# Designing a minibinder against DNA polymerase III subunit chi

The target was DNA polymerase III subunit chi from Burkholderiales.

Target sequence: MTLHVSFYSDAADPLHFACRLIRRALASGKPVGVCVDAAQATRLDELLWSFDAAEFIPHRRWDGATAPAPGEVLLVDDAARLPHRGLLLNLRDDMPSDALAFERVLEVIGQAPERVQAGRARYRVYQQSGAKLDHFSAAG

Starting binder: NREIRKLKREIRKVKRDLKAAKRYERFLKKIHKKKQAKRVYKFIKRMKEILKKLKKELKEAKQ

A model of the two together, with the target as the first chain:
């Protein structure tokens, strides 16, 4: 099975865009995980409760032990820790561990130059690995 | 009318999500994640306020 990777570039507010993208990803009915560093995880955790008061997205930083609730979004700092290989939203600069085992990867790229350069590096790795790549604008 | 149909759809969505949020709060309590459950309770309160507002808007739109 060929990995499908979707890049969402030029996000003015990557975490806020990620929240909307997570909600859309959950509609697929597939398990969703988010790879995010510790500092951004704190911000994303609260933003998922607050970005839209009418949008309920069950989520937590995963402790590696308790099985997730149905539809629960798990926040991890290392994608390999996820208890599933469904949908992965990547917010880190590093190539996600075990990325090729996921059904689909969603890459959100902000506007800061270092984020853009790191994203281009990951794009090349996915491309060289034979992944199916799509590119969308996250502007606006 | 289009506005009434939109409001009805929003109300159904909020009711569904409210039910799911209450289940999630109970799940978090069961697995001893009290801080996270408290945050969900806060979210549930806001959702109840939104539901009340939507029901008022629907009533006004039908007048």
């Amino acid at each position: 099975m060929t990995l499908h990777v979707s890049f969402y570039s030029d996000a003015a507010d990557p975490l806020h865009f990620a929240c909307r993208l997570i909600r859309r990803a959950l509609a697929s009915g597939k398990p969703v995980g988010v790879c995010v560093d510790a500092a951004q995880a704190t911000r994303l955790d609260e933003l998922l409760w607050s970005f839209d008061a009418a949008e309920f997205i069950p989520h937590r930083r995963w402790d590696g032990a308790t099985a997730p609730a149905p539809g629960e979004v798990l926040l991890v700092d290392d994608a390999a820790r996820l208890p599933h290989r469904g949908l992965l939203l990547n917010l880190r600069d590093d190539m996600p561990s075990d990325a090729l085992a996921f059904e689909r990867v969603l890459e959100v790229i902000g506007q800061a130059p270092e984020r853009v350069q790191a994203g281009r590096a990951r794009y090349r790795v996915y491309q060289q690995s034979g992944a199916k790549l799509d590119h969308f604008s996250a502007a606006g | 009318n289009r506005e009434i149909r939109k409001l009805k759809r929003e109300i159904r969505k909020v009711k569904r999500d409210l039910k799911a949020a209450k289940r999630y709060e109970r799940f978090l309590k069961k697995i001893h994640k009290k801080k996270q459950a408290k945050r969900v309770y806060k979210f549930i309160k806001r959702m109840k306020e939104i539901l009340k507002k939507l029901k008022k808007e629907l009533k006004e739109a039908k007048q």

All structures and outcomes described here were predicted by computation, and none was measured.

## Variant 1

The binder received Val14Thr, Arg39Lys and Ile50Leu. Val14, in helix 1, had no steady contact. In helix 2, Arg39 formed a salt bridge with target Glu46 and lay against Trp49, while Ile50 touched target Ala53 and Ala54.

The variant was superior by the score and became the running best. Lys39 kept the old contacts and also paired with target Asp45, which gained a hydrogen bond from binder Gln36. Thr14 made no contact, and Leu50 retained only Ala54. Better engagement of Asp45 may have helped, although no mutation was tested alone.

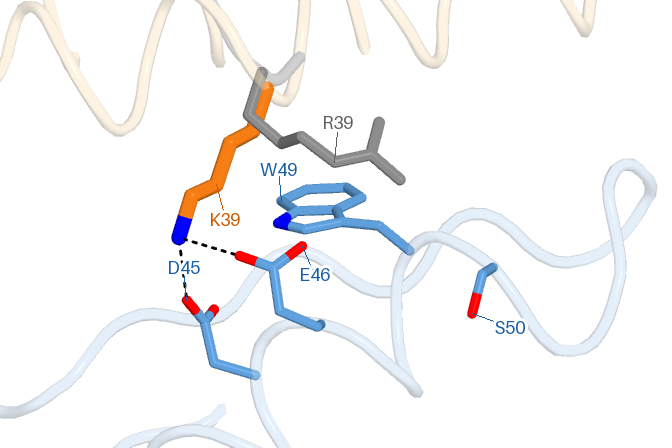
Arg39Lys, with the old side chain gray, the new one orange, and target Asp45, Glu46, Trp49 and Ser50 blue. Only one of the repeated predictions is pictured each time, with dashes for its possible hydrogen bonds; the description keeps to bonds found in a majority of the models.

## Variant 2

Asp17Ser and Phe43Lys came next. Asp17, in helix 1, had rested on target Phe56, and Phe43, in helix 2, on Trp49, Ala53, Glu55 and Phe56.

This pair proved superior by the score and was carried forward. Lys43 hydrogen-bonded to the target backbone at Trp49, Asp52, Ala53 and Glu55 while still touching both aromatic rings. Ser17 bonded to the backbone of target Ala54, and binder Lys13 gained a salt bridge with Asp52. The Lys43 ammonium group probably suited the carbonyl oxygens where the target helix ends, and removing Asp17 may also have favored this acidic loop.

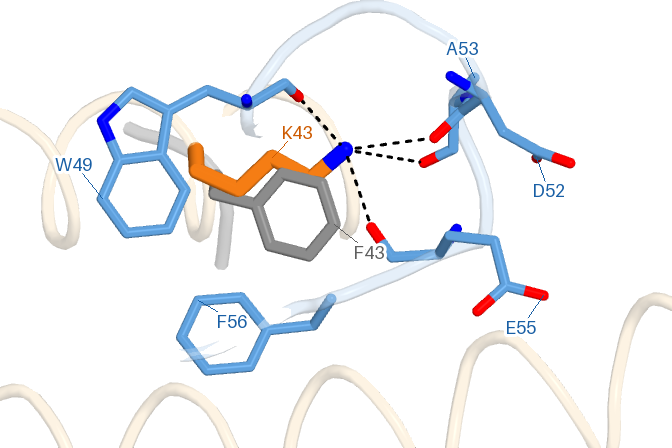
Phe43Lys with target Trp49, Asp52, Ala53, Glu55 and Phe56.

## Variant 3

The mutations were Lys13Glu, Tyr24Ser and Arg46Glu. In helix 1, Lys13 paired with target Asp52 and Glu55, while Tyr24 covered Phe56 and Pro58 and hydrogen-bonded to Glu72 and the His59 backbone. Arg46, in helix 2, grazed target Trp49.

By the score, the result was far inferior. Glu13 faced the like charge of target Glu55, Ser24 reached only Phe56, and Glu46 made no contact. Repulsion and the missing ring were both plausible causes.

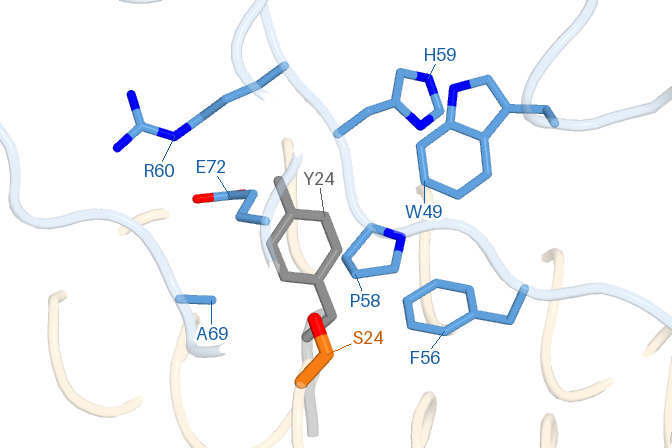
Tyr24Ser with target Phe56, Pro58, His59 and Glu72.

## Variant 4

Leu28Trp enlarged a helix 1 residue that brushed target Arg60 and Glu72. Val40Met lengthened a helix 2 residue seated on target Trp49 and Phe56.

The variant scored as far inferior. Trp28 leaned on Arg60 and Met40 kept both aromatic partners, but binder Ile31 left target Thr66. The added bulk may have disturbed the fit.

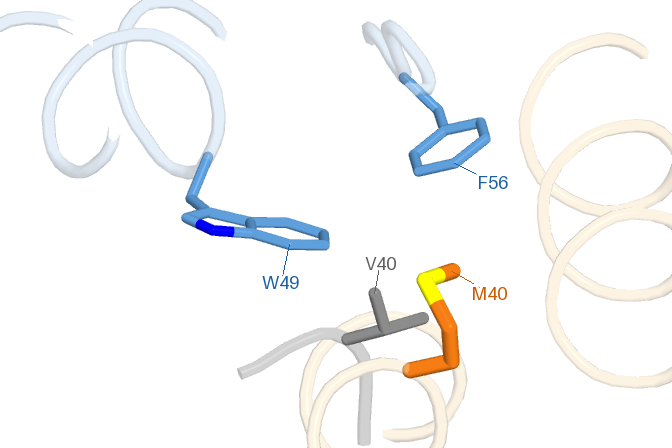
Val40Met with target Trp49 and Phe56.

## Variant 5

Ser17Ala and Tyr24Leu removed the hydroxyl groups that bonded to target Ala54 and to His59 and Glu72, respectively.

The score marked this variant as far inferior. Ala17 scarcely reached the target, and Leu24 touched only Phe56 and Pro58. Nonpolar contact apparently could not replace the hydrogen bonds.

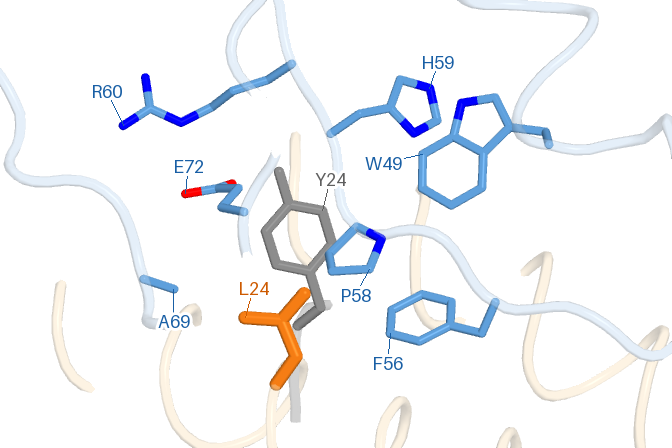
Tyr24Leu with target Phe56, Pro58, His59 and Glu72.

## Variant 6

Ala20Asn altered a helix 1 residue that skimmed target Phe56. Lys33Arg altered a loop residue that paired with target Asp63, close to Arg60.

The score was essentially unchanged, and variant 2 remained the running best. Asn20 stayed peripheral, while Arg33 exchanged the salt bridge for a hydrogen bond to the target's Arg61 backbone, suggesting that the bridge was replaceable.

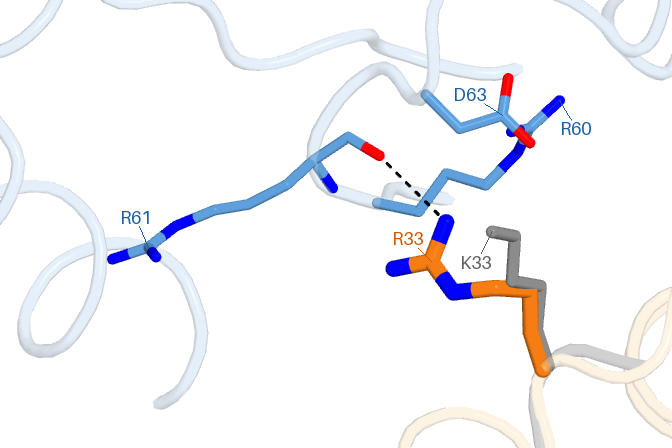
Lys33Arg with target Arg60, Arg61 and Asp63.

## Variant 7

Ala20Pro was combined with Lys43Arg. Ala20 bordered target Phe56, and Lys43 bonded to the backbone around target Asp52.

The combination was far inferior by the score. Arg43 kept the backbone bonds but no longer rested on Trp49, and Pro20 remained peripheral. Proline may have distorted helix 1, or the broader guanidinium group may have fitted poorly.

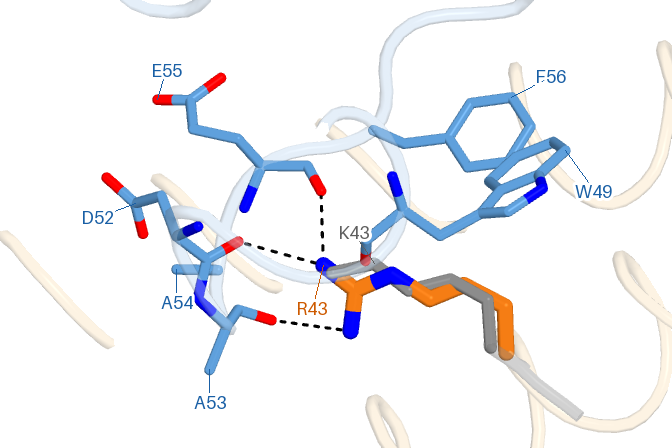
Lys43Arg with target Trp49, Asp52, Ala53, Glu55 and Phe56.

## Variant 8

This variant carried Ala21Gly, Lys34Phe and Arg46Lys. Ala21, in helix 1, touched target Phe56. In helix 2, Lys34 had no steady partner and Arg46 grazed target Trp49.

It scored level with the running best. Gly21 made little contact, and Phe34 and Lys46 made none. Binder Gln36 lost its bond to target Asp45, which thus seemed dispensable.

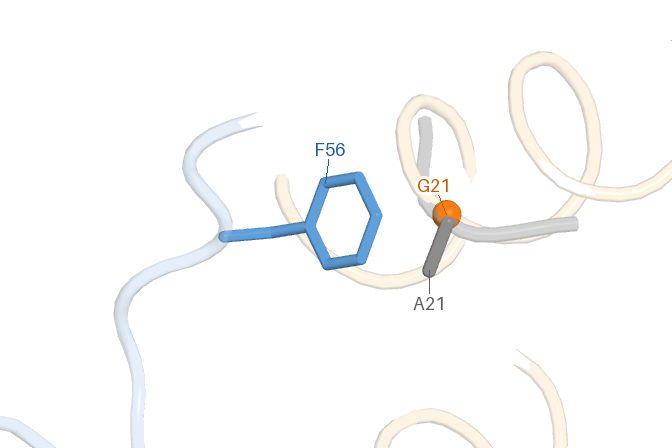
Ala21Gly with target Phe56.

## Variant 9

Leu28Val and Arg46Gln changed residues at the interface margin, while Lys39Tyr replaced the lysine that paired with target Asp45 and lay on Trp49.

Again the score hardly moved. Tyr39 kept Trp49 without the salt bridge, and Val28 and Gln46 stood clear of the target. Position 39 apparently did not require a charge.

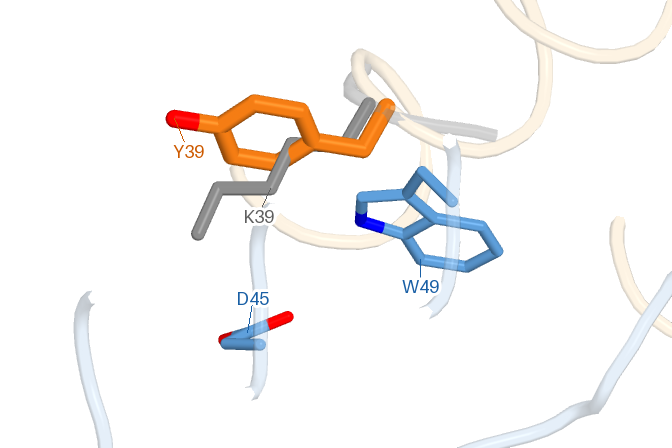
Lys39Tyr with target Asp45 and Trp49.

## Variant 10

Tyr24Phe, Val40Lys and Lys43Ala altered three residues that contacted target Phe56. Tyr24 and Lys43 also supplied hydrogen bonds.

The variant was far inferior by the score, and no reliable binding arrangement was predicted. Lost hydrogen bonds or a charge forced into a nonpolar site could have been responsible.

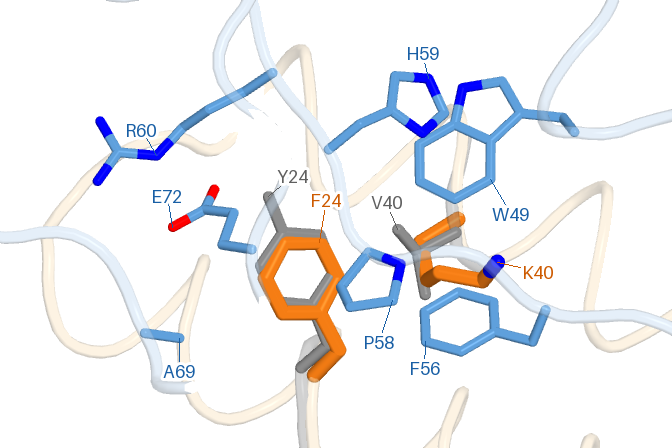
Tyr24Phe and Val40Lys with target Trp49, Phe56, Pro58, His59 and Glu72.

## Variant 11

The mutations were Ser17Lys, Ala21Gln and Lys43Ile. Ser17 and Lys43 bonded to the backbone in and around the target's acidic loop, and Ala21 touched target Phe56.

A far inferior score followed. Lys17 and Gln21 bonded to the backbone of Ala54 and Ala53, respectively, but Ile43 offered only nonpolar contact, and binder Lys13 lost target Asp52. The new bonds probably could not compensate for those of Lys43.

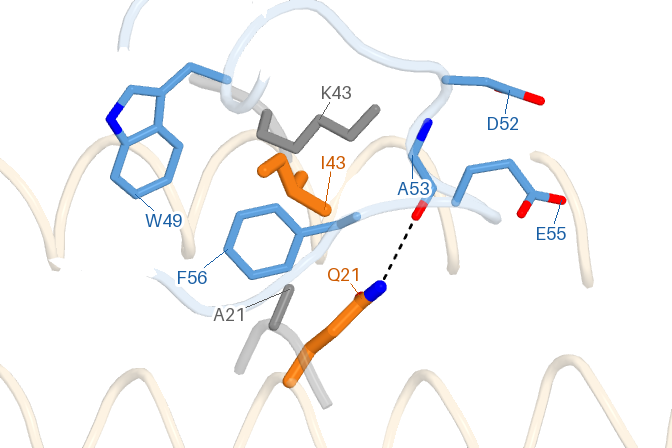
Lys43Ile and Ala21Gln with target Trp49, Asp52, Ala53, Glu55 and Phe56.

## Variant 12

Ala20Trp, Phe27Tyr and Leu50Tyr introduced larger side chains. Ala20 skimmed target Phe56, Phe27 in helix 1 touched Ala69, and Leu50 touched Ala53 and Ala54.

By the score, the variant was comparable to the running best. Trp20 spread over target Phe56, Pro58 and Gly71, Tyr27 added bonds to Arg60 and the Ala67 backbone, and Tyr50 kept both alanines. Weaker engagement of the acidic loop by binder Lys13 and Lys43 may have offset these additions.

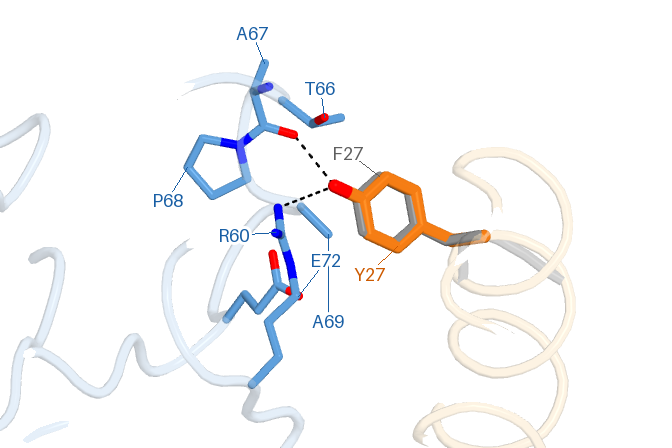
Phe27Tyr with target Arg60, Ala67 and Ala69.

## Variant 13

Ala21Leu, Lys39Ala and Arg46Asn were made together. Ala21 touched target Phe56, Lys39 engaged Asp45 and Trp49, and Arg46 grazed Trp49.

The score placed the variant far below the running best. Leu21 and Ala39 kept their aromatic partners and Asn46 had none, while binder Lys13 lost its salt bridge to target Glu55. Since variant 9 had tolerated losing both positive charges, crowding by Leu21 or the small size of Ala39 seemed likelier causes.

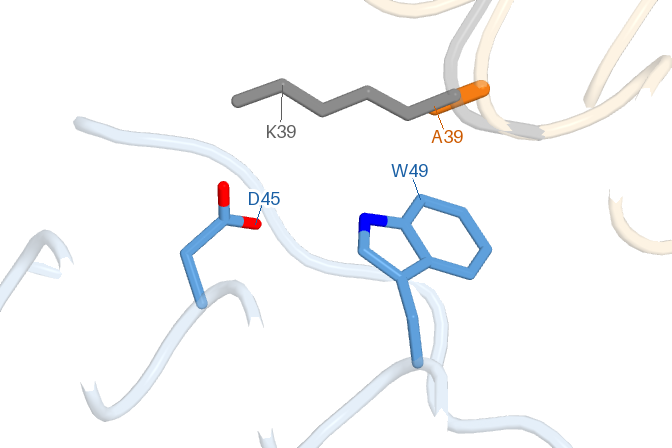
Lys39Ala with target Asp45 and Trp49.

## Variant 14

Ser17His and Tyr24Trp enlarged the residues that bonded to target Ala54 and to His59 and Glu72.

This variant was far inferior by the score. His17 preserved its backbone bond. Trp24 covered target Phe56, Pro58, Ala69 and Glu72 but made neither of the tyrosine's hydrogen bonds, suggesting that an aromatic ring alone was insufficient.

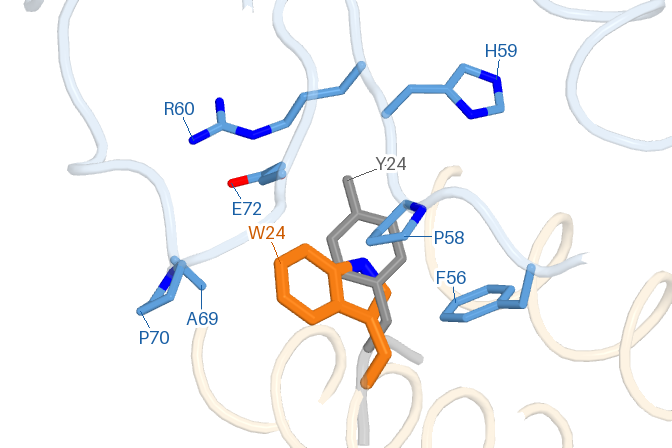
Tyr24Trp with target Phe56, Pro58, His59, Ala69 and Glu72.

## Variant 15

The binder received Leu28Tyr, Lys33His and Leu50Met. Leu28 brushed target Arg60 and Glu72, Lys33 paired with Asp63, and Leu50 touched Ala53 and Ala54.

The outcome was inferior by the score. Tyr28 bonded to Glu72, while binder Tyr24 lost both usual hydrogen bonds and turned to the target's Pro70 backbone. His33 lost Asp63, and Met50 kept only Ala53. The two tyrosines may have competed for Glu72.

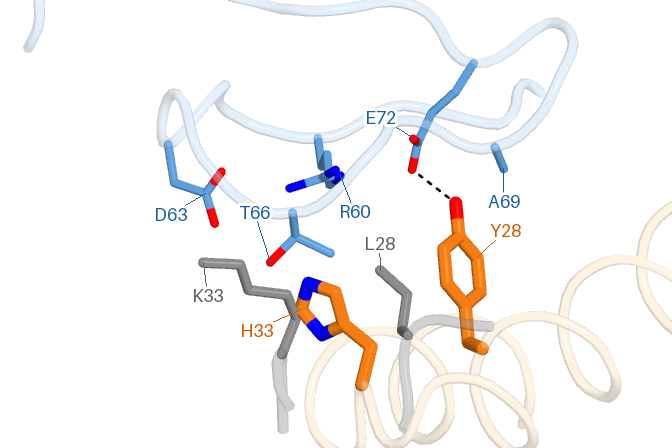
Leu28Tyr and Lys33His with target Arg60, Asp63 and Glu72.

## Variant 16

Ser17Ile, Ile31Ser and Val40Trp were combined. Ser17 bonded to target Ala54, Ile31 at the end of helix 1 touched Thr66, and Val40 sat on Trp49 and Phe56.

The score showed the variant to be far inferior. Ile17 exchanged its hydrogen bond for contact with Phe56, Ser31 scarcely reached Thr66, and Trp40 extended to target His59. As in variant 4, bulk at position 40 may have been costly.

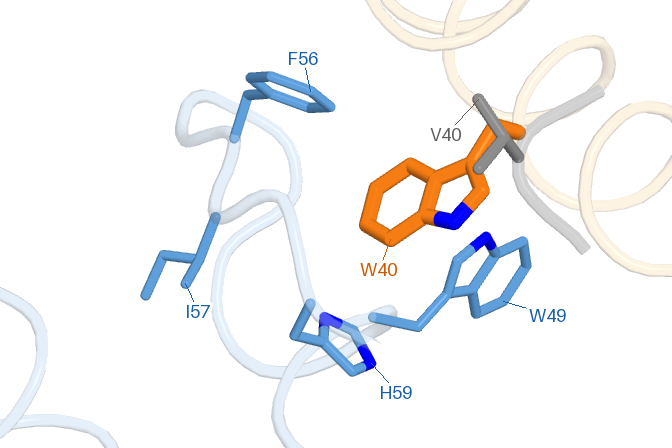
Val40Trp with target Trp49, Phe56 and His59.

## Variant 17

Ser17Val and Phe27Asp replaced the binder's partners for the target's Ala54 backbone and Ala69, respectively.

The pair was inferior by the score. Val17 lay on target Phe56, Asp27 made no steady contact, and binder Lys13 lost Asp52. Either the missing hydrogen bond or the missing ring could have explained the decline.

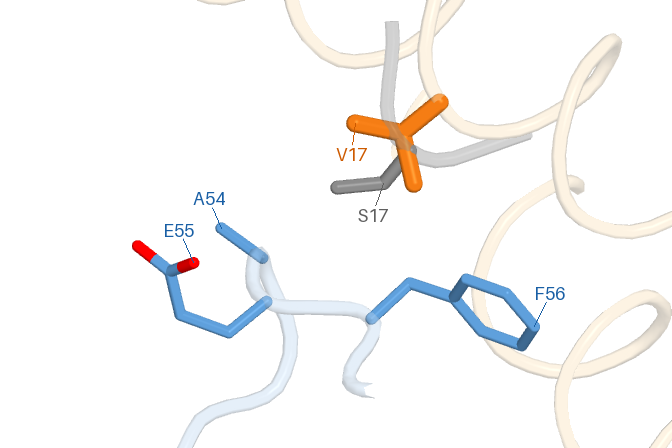
Ser17Val with target Ala54, Glu55 and Phe56.

## Variant 18

Ser17Met accompanied Gln36Tyr and Met47Trp, both in helix 2. Ser17 bonded to target Ala54, Gln36 bonded to Asp45 and the His59 backbone, and Met47 touched Phe56.

This variant scored as far inferior. Tyr36 kept Asp45 and moved its backbone bond to target Arg61, and Trp47 added Glu55. Met17 made little contact, however, and binder Lys13 lost Asp52. A poorer fit to the acidic loop may have outweighed the added contacts.

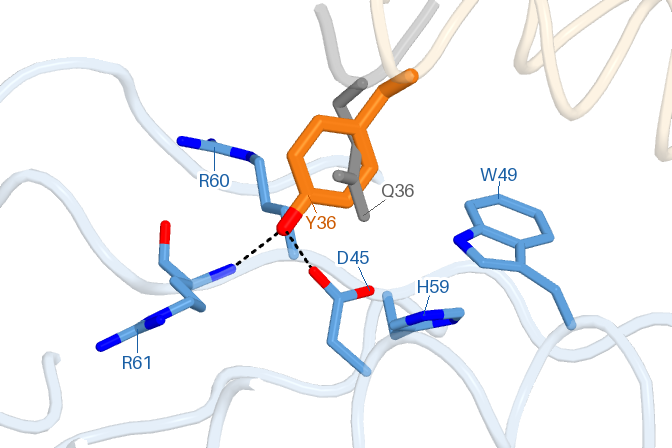
Gln36Tyr with target Asp45, Trp49, His59, Arg60 and Arg61.

## What the target wants from a binder

Variant 2 was the best overall and was far superior to the starting design by the score, with a confidently predicted interface. It carried Val14Thr, Asp17Ser, Arg39Lys, Phe43Lys and Ile50Leu.

Final binder: NREIRKLKREIRKTKRSLKAAKRYERFLKKIHKKKQAKKVYKKIKRMKELLKKLKKELKEAKQ

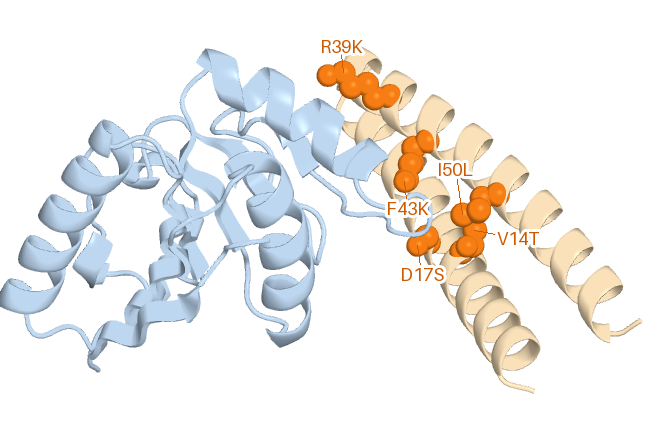
The final complex, with the target pale blue, the binder pale orange and the side chains that differ from the start as orange spheres.

Because mutations always came in groups, the preferences at single positions are inferences. At the target's acidic loop, the predictions favored binder Lys43 for backbone hydrogen bonds, a small polar Ser17 beside Ala54, and Lys13 opposite Asp52 and Glu55. Around target Trp49 and Phe56, they favored a compact Val40 and a small residue at binder position 21. Binder Tyr24 supplied both a ring for target Phe56 and Pro58 and a hydroxyl for His59 and Glu72, and an aromatic residue at position 27 suited target Ala69.

Binder positions 20, 33, 34, 39, 46 and 50 each tolerated some substitution. The predictions disfavored replacing Ser17, Tyr24 or Lys43, adding bulk at positions 21, 28 or 40, placing proline in helix 1, and presenting negative charge to the acidic loop.